# A minibinder for a DUF255 domain-containing protein

The target is a DUF255 domain-containing protein from Flammeovirgaceae.

Target sequence: MYSKVCFYIIFLITIACPGFGQSAEILWLDFPQLEDSMRRNPKKVIIKIETDWCKYCKLMDKTTFNDPKIVQILNENYYLIKLDAESKSDIKFLGRNYKFKASGKDVGIHELAEILGRTGGNLEYPTISFLNEKFQPIFNKDGYLNKKDFLKLIITVKDNF

Starting binder sequence: DDDATVERFARQFVARLQRKGLLQLRTLRQNFVRFVLETDGPPASLYSRIFQAGRRMVERILQ

Folding the sequences together gives this model.
């Protein structure tokens, strides 16, 4: 009878897939999804501030953010957002609307990227901005981080903030 | 053993803060992140214990 064979195959497949919690890629959210998720289950937040032309941002995606151990820790312990610092789209976050701030033709910075990423000088890319469970800033790290250093960073923030 | 390791790295953390003039509770966690990134050797499994031991040392110094 096919139903009993189908049951055993499904059972064996579920047992043979021990990596269900080991996603191969990051679950990136948008800001509305972040707010909804935080209401249900408080977690710290990582905001990767980047641009389309940032080669180190893309390198970090291919290397650091593609590492299975890093992906697992990130998806389990953080909510994650990519924020294009040159996005023209309005972003609603925490009851406020943030806009692109033009400074010339085709030149400008998104208001939210400047607020989250600037640390007293020019905004560098990539910048990894950490927020706590109440959306308060914790820590910013600018520049490329390899797997070893990024792993240290996310474990430290997870365990000590 | 782990207790000795925790004590050693907590002392290194606090000594770094003293050298940099950064003995403040307000920025302690941020400075611990910088310490961890710039120091090879502390096992990740001990970061929380190292931080708490360092925090207690800073609290004693500031009281």
């Amino acid at each position: 009878m096919y139903s009993k064979v189908c049951f055993y195959i499904i059972f064996l497949i579920t047992i043979a897939c021990p990596g269900f919690g080991q996603s191969a890629e990051i679950l990136w959210l948008d800001f509305p999804q972040l707010e909804d998720s935080m209401r249900r289950n408080p977690k710290k937040v990582i905001i990767k501030i980047e641009t389309d032309w940032c080669k180190y941002c893309k390198l970090m995606d291919k290397t650091t953010f593609n590492d299975p151990k890093i992906v697992q820790i990130l998806n389990e312990n953080y909510y994650l957002i990519k924020l294009d610092a040159e996005s023209k789209s309005d972003i609603k976050f925490l009851g406020r609307n943030y806009k692109f701030k033009a400074s010339g033709k085709d030149v400008g910075i998104h208001e939210l990227a400047e607020i989250l990423g600037r640390t007293g000088g020019n905004l560098e890319y990539p910048t990894i901005s950490f927020l706590n469970e109440k959306f308060q800033p914790i820590f910013n790290k600018d520049g490329y981080l390899n797997k070893k250093d990024f792993l240290k960073l996310i474990i430290t923030v997870k365990d000590n903030f | 053993d782990d207790d000795a390791t925790v004590e050693r790295f907590a002392r290194q953390f606090v000594a770094r803060l003293q050298r940099k003039g950064l003995l403040q509770l307000r920025t302690l966690r941020q400075n611990f992140v910088r310490f961890v990134l710039e120091t090879d050797g502390p096992p990740a499994s001990l970061y929380s214990r190292i931080f708490q031991a360092g925090r207690r040392m800073v609290e004693r110094i500031l009281q």

Every structure and binding outcome here comes from computational prediction of the complex, and none has been measured.

## The binder's second and third helices

How would you summarise the effect of V36Q on binding? Predicted binding is reduced, so the starting sequence remains the best design so far. The binder's Val36, in helix 2, rests against target Lys152, whereas the glutamine variant cannot be placed on the target with confidence. Valine's compact shape may suit the hydrocarbon stem of that lysine.

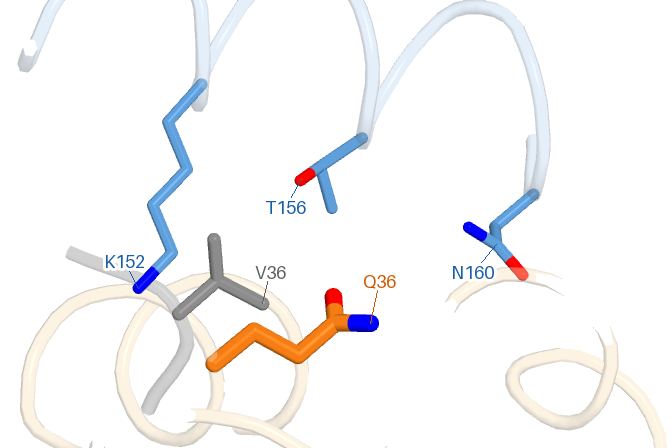
V36Q near target Lys152, Thr156 and Asn160, with the old side chain in gray, the new one in orange and the target's residues in blue. Here and below, any dashes link polar atoms that lie close in one sampled model; the text goes by what most predictions agree on, which may be fewer bonds.

Relative to the best design so far, is the variant with Q30E and V36N a tighter or a looser binder? Looser, by prediction, and it is set aside. The binder's Gln30, also in helix 2, hydrogen-bonds to the backbone of target Ile138 and leans on Phe139. Glutamate lacks glutamine's hydrogen-bond donor, while asparagine puts a polar group at position 36. No reliable pose emerges, and either mutation could be responsible.

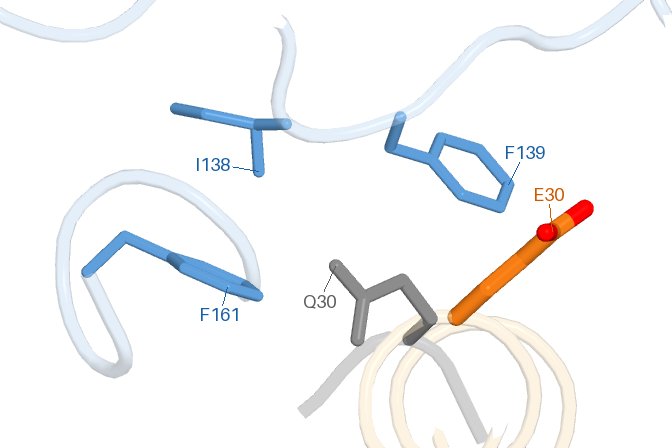
Q30E beside target Ile138, Phe139 and Phe161.

What happens to binding in the R34D variant? It is predicted to go down, so Arg34 stays. This helix 2 residue of the binder lies against target Phe139, and with aspartate the binder's placement becomes uncertain. A long arginine can stretch across an aromatic ring, which a short side chain probably cannot do.

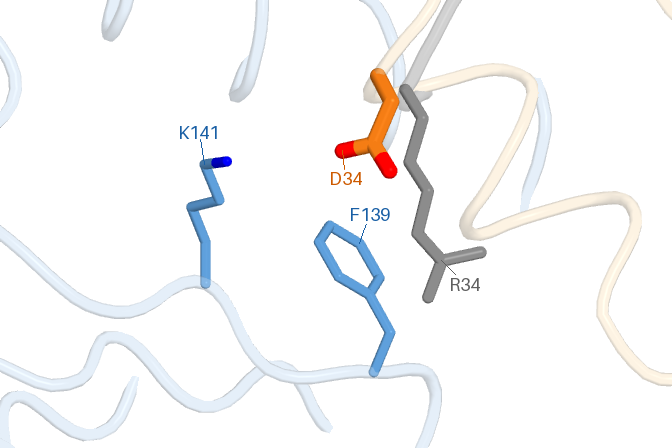
R34D with target Phe139 and Lys141.

Will the target be bound less tightly after Y47R? Yes, less tightly in the prediction, and the mutation is dropped. The binder's Tyr47, in helix 3, covers Ile155 and Thr156 on a target helix. The arginine variant has no dependable pose. A broad ring plausibly shields this patch better than a flexible, charged chain does.

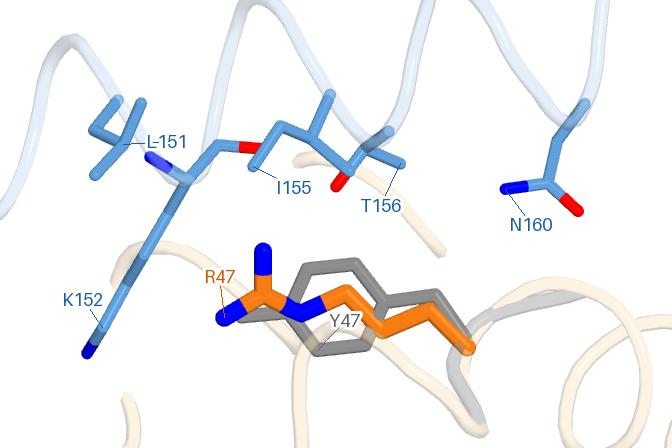
Y47R laid onto the earlier design's pose, near target Leu151, Lys152, Ile155, Thr156 and Asn160.

Does the V36I variant bind more tightly than the best design so far? No, it is expected to bind less tightly, so the starting design stands. The binder's Val36 touches target Lys152, but the isoleucine variant yields no trustworthy complex. Isoleucine keeps valine's nonpolar character and adds just one carbon, which suggests that close fit matters here as well as chemistry.

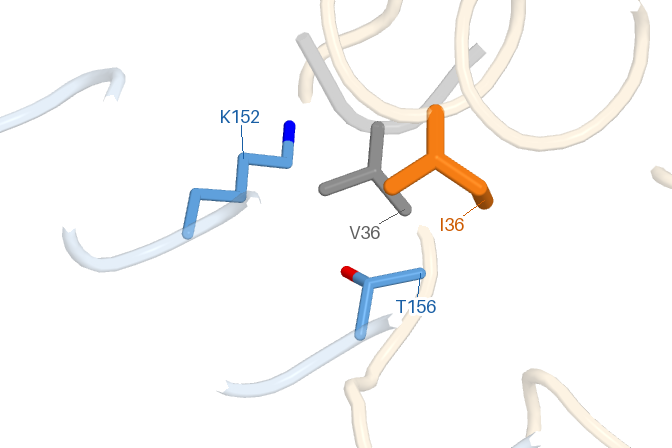
V36I next to target Lys152 and Thr156.

## The flanking loops and nearby helix positions

If T27N were made, would you call the result a stronger or a weaker binder? Much stronger, as modelled, and this variant becomes the best design so far. Binder position 27 sits in the loop before helix 2, where neither threonine nor asparagine makes steady contact with the target. Nearby, the binder's Gln30 gains a contact with target Phe161. Asparagine may help the loop position the start of the helix, though the contacts alone do not explain so large a gain.

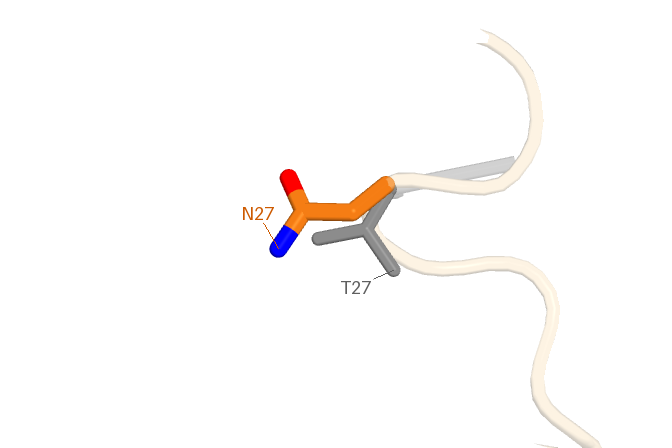
T27N, with no target residue close enough to be drawn.

How would you sum up the effect of R29N together with L37Y? Predicted binding is greatly reduced, and neither mutation is kept. In the binder's helix 2, Arg29 hydrogen-bonds to the backbone of target Asn160 and rests on Phe161, while Leu37 nestles among target Lys141, Asp149 and Leu153. The variant has no reliable pose. Asparagine may be too short or tyrosine too bulky, and this step cannot separate the two.

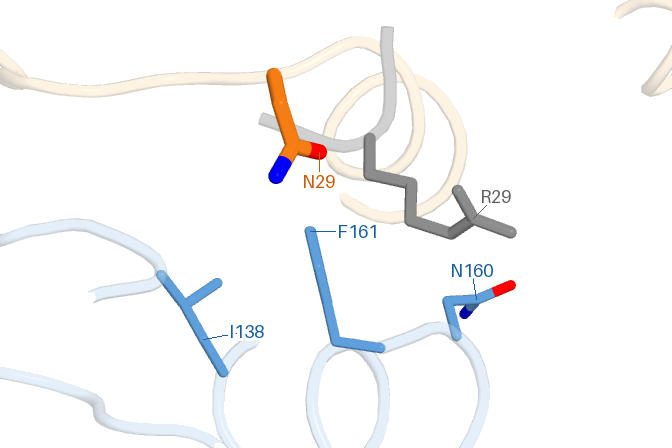
R29N near target Ile138, Asn160 and Phe161.

Is the variant with Q30W and D40Q tighter or looser than the best design so far? Far looser, by prediction, so it is discarded. The binder's Gln30 hydrogen-bonds to the backbone of target Ile138 and touches Phe139 and Phe161. Its Asp40, in the loop after helix 2, forms salt bridges with target Lys148 and Lys152. The variant cannot be placed confidently, which could reflect tryptophan's bulk, the lost negative charge or both.

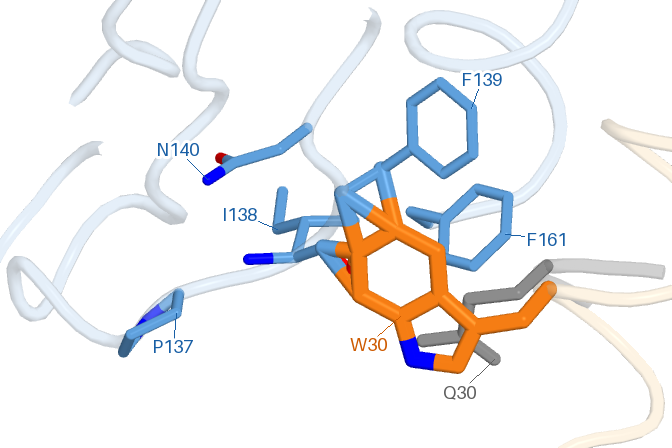
Q30W among target Pro137, Ile138, Phe139, Asn140 and Phe161.

What happens to binding with S45R? It is predicted to fall sharply, and Ser45 stays. This serine in the binder's helix 3 has no steady contact with the target, yet arginine in its place leaves the pose uncertain. The contacts offer no explanation, although an effect on the binder's own fold is possible.

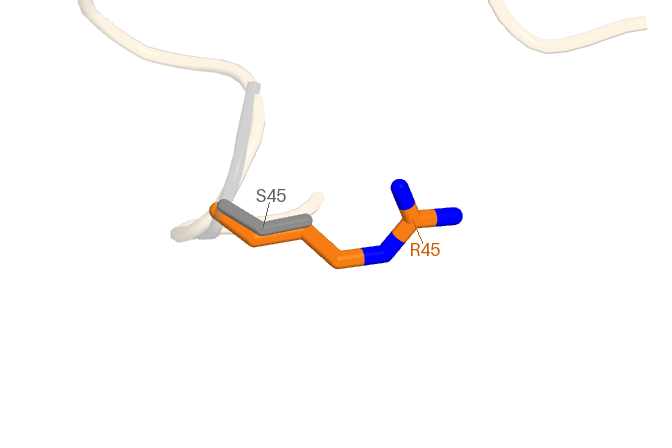
S45R laid onto the earlier design's pose, with no target residue close enough to be drawn.

Will the target be bound less tightly after T39V and D40F? Yes, far less tightly in the prediction, and both mutations are dropped. In this binder loop, the backbone of Thr39 hydrogen-bonds to target Lys152, and Asp40 pairs with Lys148 and Lys152. The variant gives no dependable pose. Both variants that remove Asp40 fare much worse, which hints that its charge matters, but each carries a second mutation.

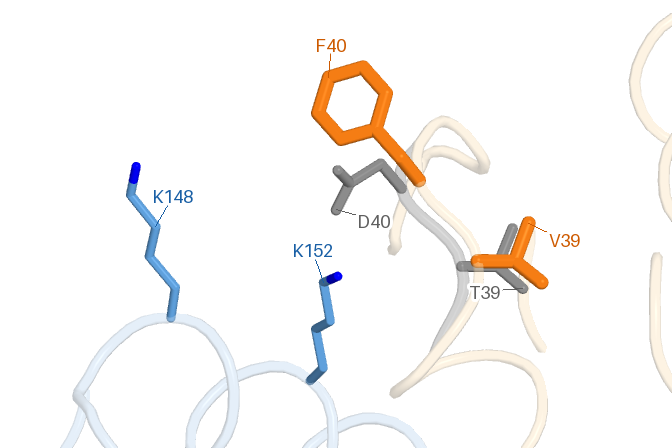
D40F and T39V beside target Lys148 and Lys152.

Does the R34V variant bind more tightly than the best design so far? No, its computed binding is weaker, so Arg34 is again retained. Where the binder's arginine reaches target Phe139, valine makes no steady contact, and the neighbouring Val33 loses its contact with target Thr156. With both aspartate and valine falling short, reach seems to be what this position needs.

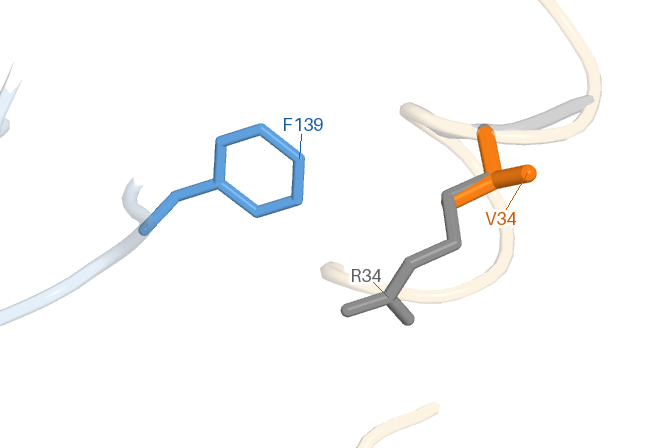
R34V near target Phe139.

If R29N were made alone, would you call the result stronger or weaker? Much weaker, as modelled, and it is not carried forward. The binder's Arg29 extends to the backbone of target Asn160 and the ring of Phe161, while the asparagine variant has no reliable pose. A short, neutral side chain probably cannot fill that role. This mutation is enough for a large loss, so its earlier pairing with L37Y says little about position 37.

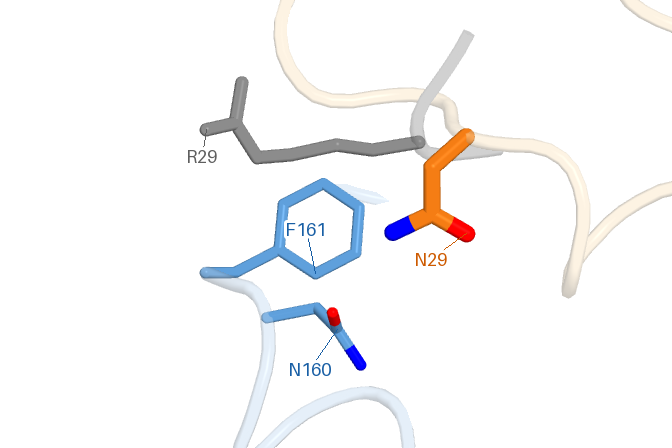
R29N with target Asn160 and Phe161.

## The rim of the interface and beyond

How would you summarise the effect of R16W together with F51M? Predicted binding is enhanced, and the pair joins T27N in the best design so far. Binder position 16, in helix 1, has no steady target contact as either arginine or tryptophan. In helix 3, the binder's Phe51 only grazes target Asn160, whereas Met51 settles against it. Flexible methionine may fit there more easily than a rigid ring, but neither mutation is tested alone, so the credit cannot be assigned.

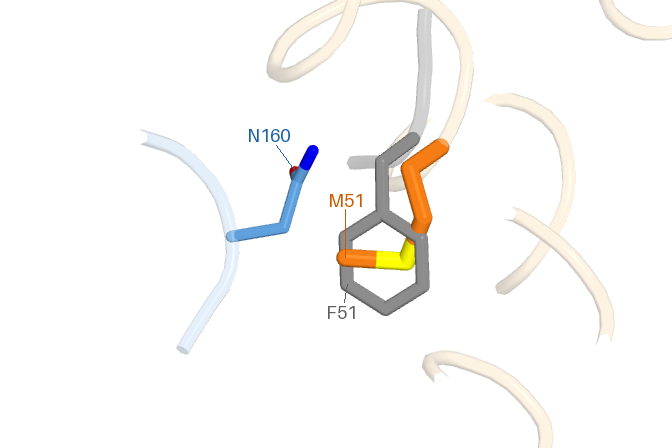
F51M beside target Asn160.

Relative to the best design so far, is the P42I variant tighter or looser? Tighter, by prediction, so Ile42 is carried forward. Binder position 42 lies in the loop between helices 2 and 3, and has no steady target contact before or after the mutation. The contacts therefore do not account for the gain. Removing proline's backbone constraint might let the loop sit more favorably.

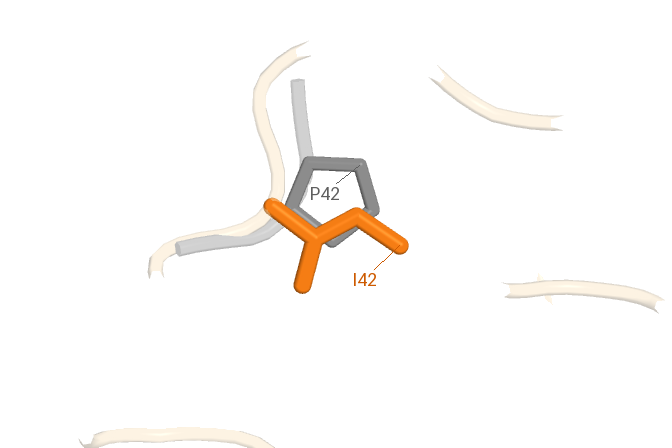
P42I, with no target residue close enough to be drawn.

What happens to binding with Q30R and S48T? It is predicted to go down, and neither mutation is kept. The binder's Arg30 retains glutamine's contacts with the target's Ile138 backbone, Phe139 and Phe161, adds a hydrogen bond to the Pro137 backbone and presses against Ile138. In helix 3, the binder's Ser48 only brushes target Asp159 and Asn160, while Thr48 hydrogen-bonds to the Asp159 backbone and to Asn160. These contacts do not explain the loss or show which mutation causes it. Added hydrogen bonds need not help, since polar groups must give up water to form them.

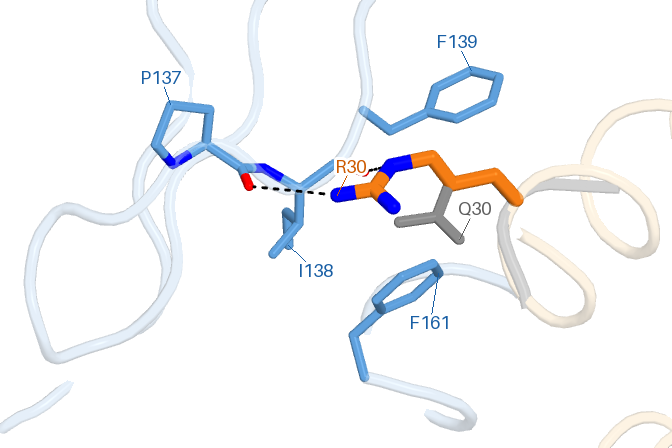
Q30R against target Pro137, Ile138, Phe139 and Phe161.

Will the target be bound less tightly after T39W? Yes, weaker binding is expected, so Thr39 stays. This binder loop position hydrogen-bonds to target Lys152 through its backbone, and still does so as tryptophan. The large ring gains no target contact, and the unchanged bond leaves the loss unexplained.

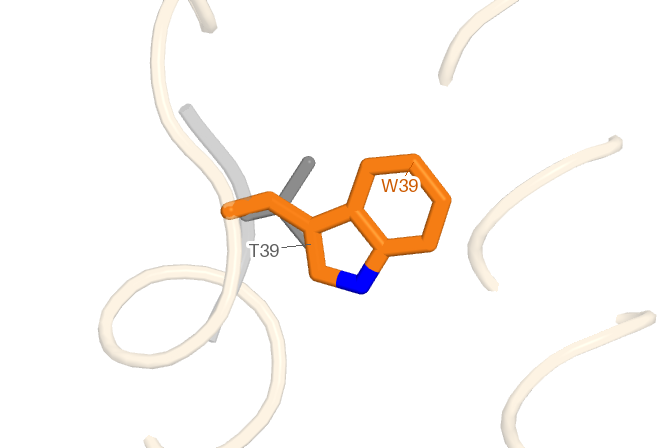
T39W, with no target residue close enough to be drawn.

Does the R29K variant bind more tightly than the best design so far? No, about as tightly in the prediction, and Arg29 is retained. By this step, the binder's Arg29 rests on target Phe161 without its earlier hydrogen bond. Lysine also touches Phe161, lies against target Asn160 and hydrogen-bonds to that residue's backbone. Set beside R29N, this suggests that a long, positively charged side chain matters more than that particular bond.

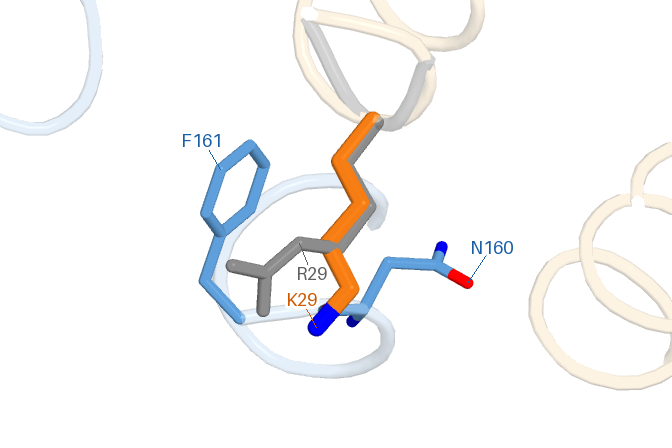
R29K near target Asn160 and Phe161.

If T39Y and M51H were made, would you call the result stronger or weaker? Much weaker, as modelled, so both are dropped. The binder's Tyr39 preserves the backbone hydrogen bond to target Lys152. Its His51 touches target Asn160, as methionine does, and adds a hydrogen bond to it. No lost contact accounts for the drop. The T39W result makes a ring at position 39 suspect, but histidine may contribute too.

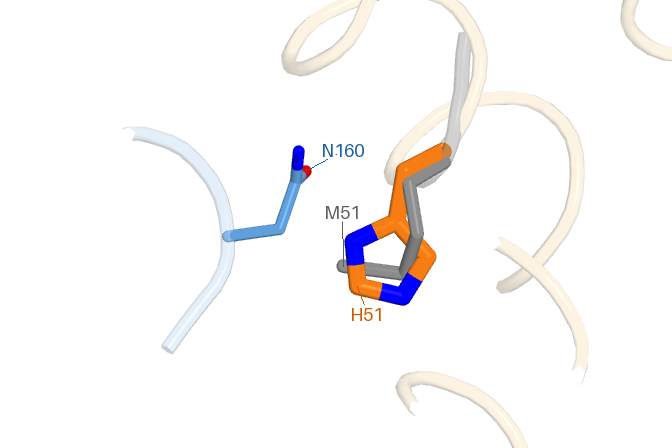
M51H beside target Asn160.

## The binder and its target surface

The best design overall carries R16W, T27N, P42I and F51M. It is predicted to bind far better than the starting design, with a confidently modelled interface.

Final binder sequence: DDDATVERFARQFVAWLQRKGLLQLRNLRQNFVRFVLETDGIPASLYSRIMQAGRRMVERILQ

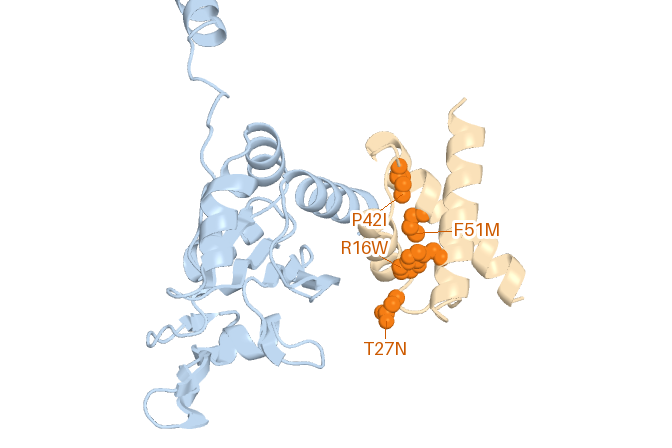
The whole final complex, with the target in pale blue, the binder in pale orange and the side chains that differ from the start as orange spheres.

The predictions favor a binder whose helix 2 presents a largely nonpolar face. Its Val33 meets target Phe139, Thr156 and Phe161, its Phe32 meets Thr156 and Asn160, and its Leu37 sits among Lys141, Asp149 and Leu153, though none of the three is mutated alone. Position 36 is best left as a compact valine against target Lys152.

Around that face, the predictions favor arginine or lysine at binder position 29 for target Phe161, and a long arginine at 34 for Phe139. Judging only from paired mutations, they also favor glutamine at 30 for the target's Ile138 backbone and aspartate at 40 for Lys148 and Lys152. In the binder's helix 3, Ala44 and the ring of Tyr47 cover target Ile155, with the tyrosine also reaching Thr156, while Met51 lies against Asn160.

Positions without steady target contact matter too: the predictions favor the binder's Asn27 and Ile42, and Trp16 in combination with Met51. They argue against short side chains at 29 or 34, larger ones at 36, a bulky ring at 39, and arginine at 45 or 47. They give no reason to add hydrogen bonds for their own sake.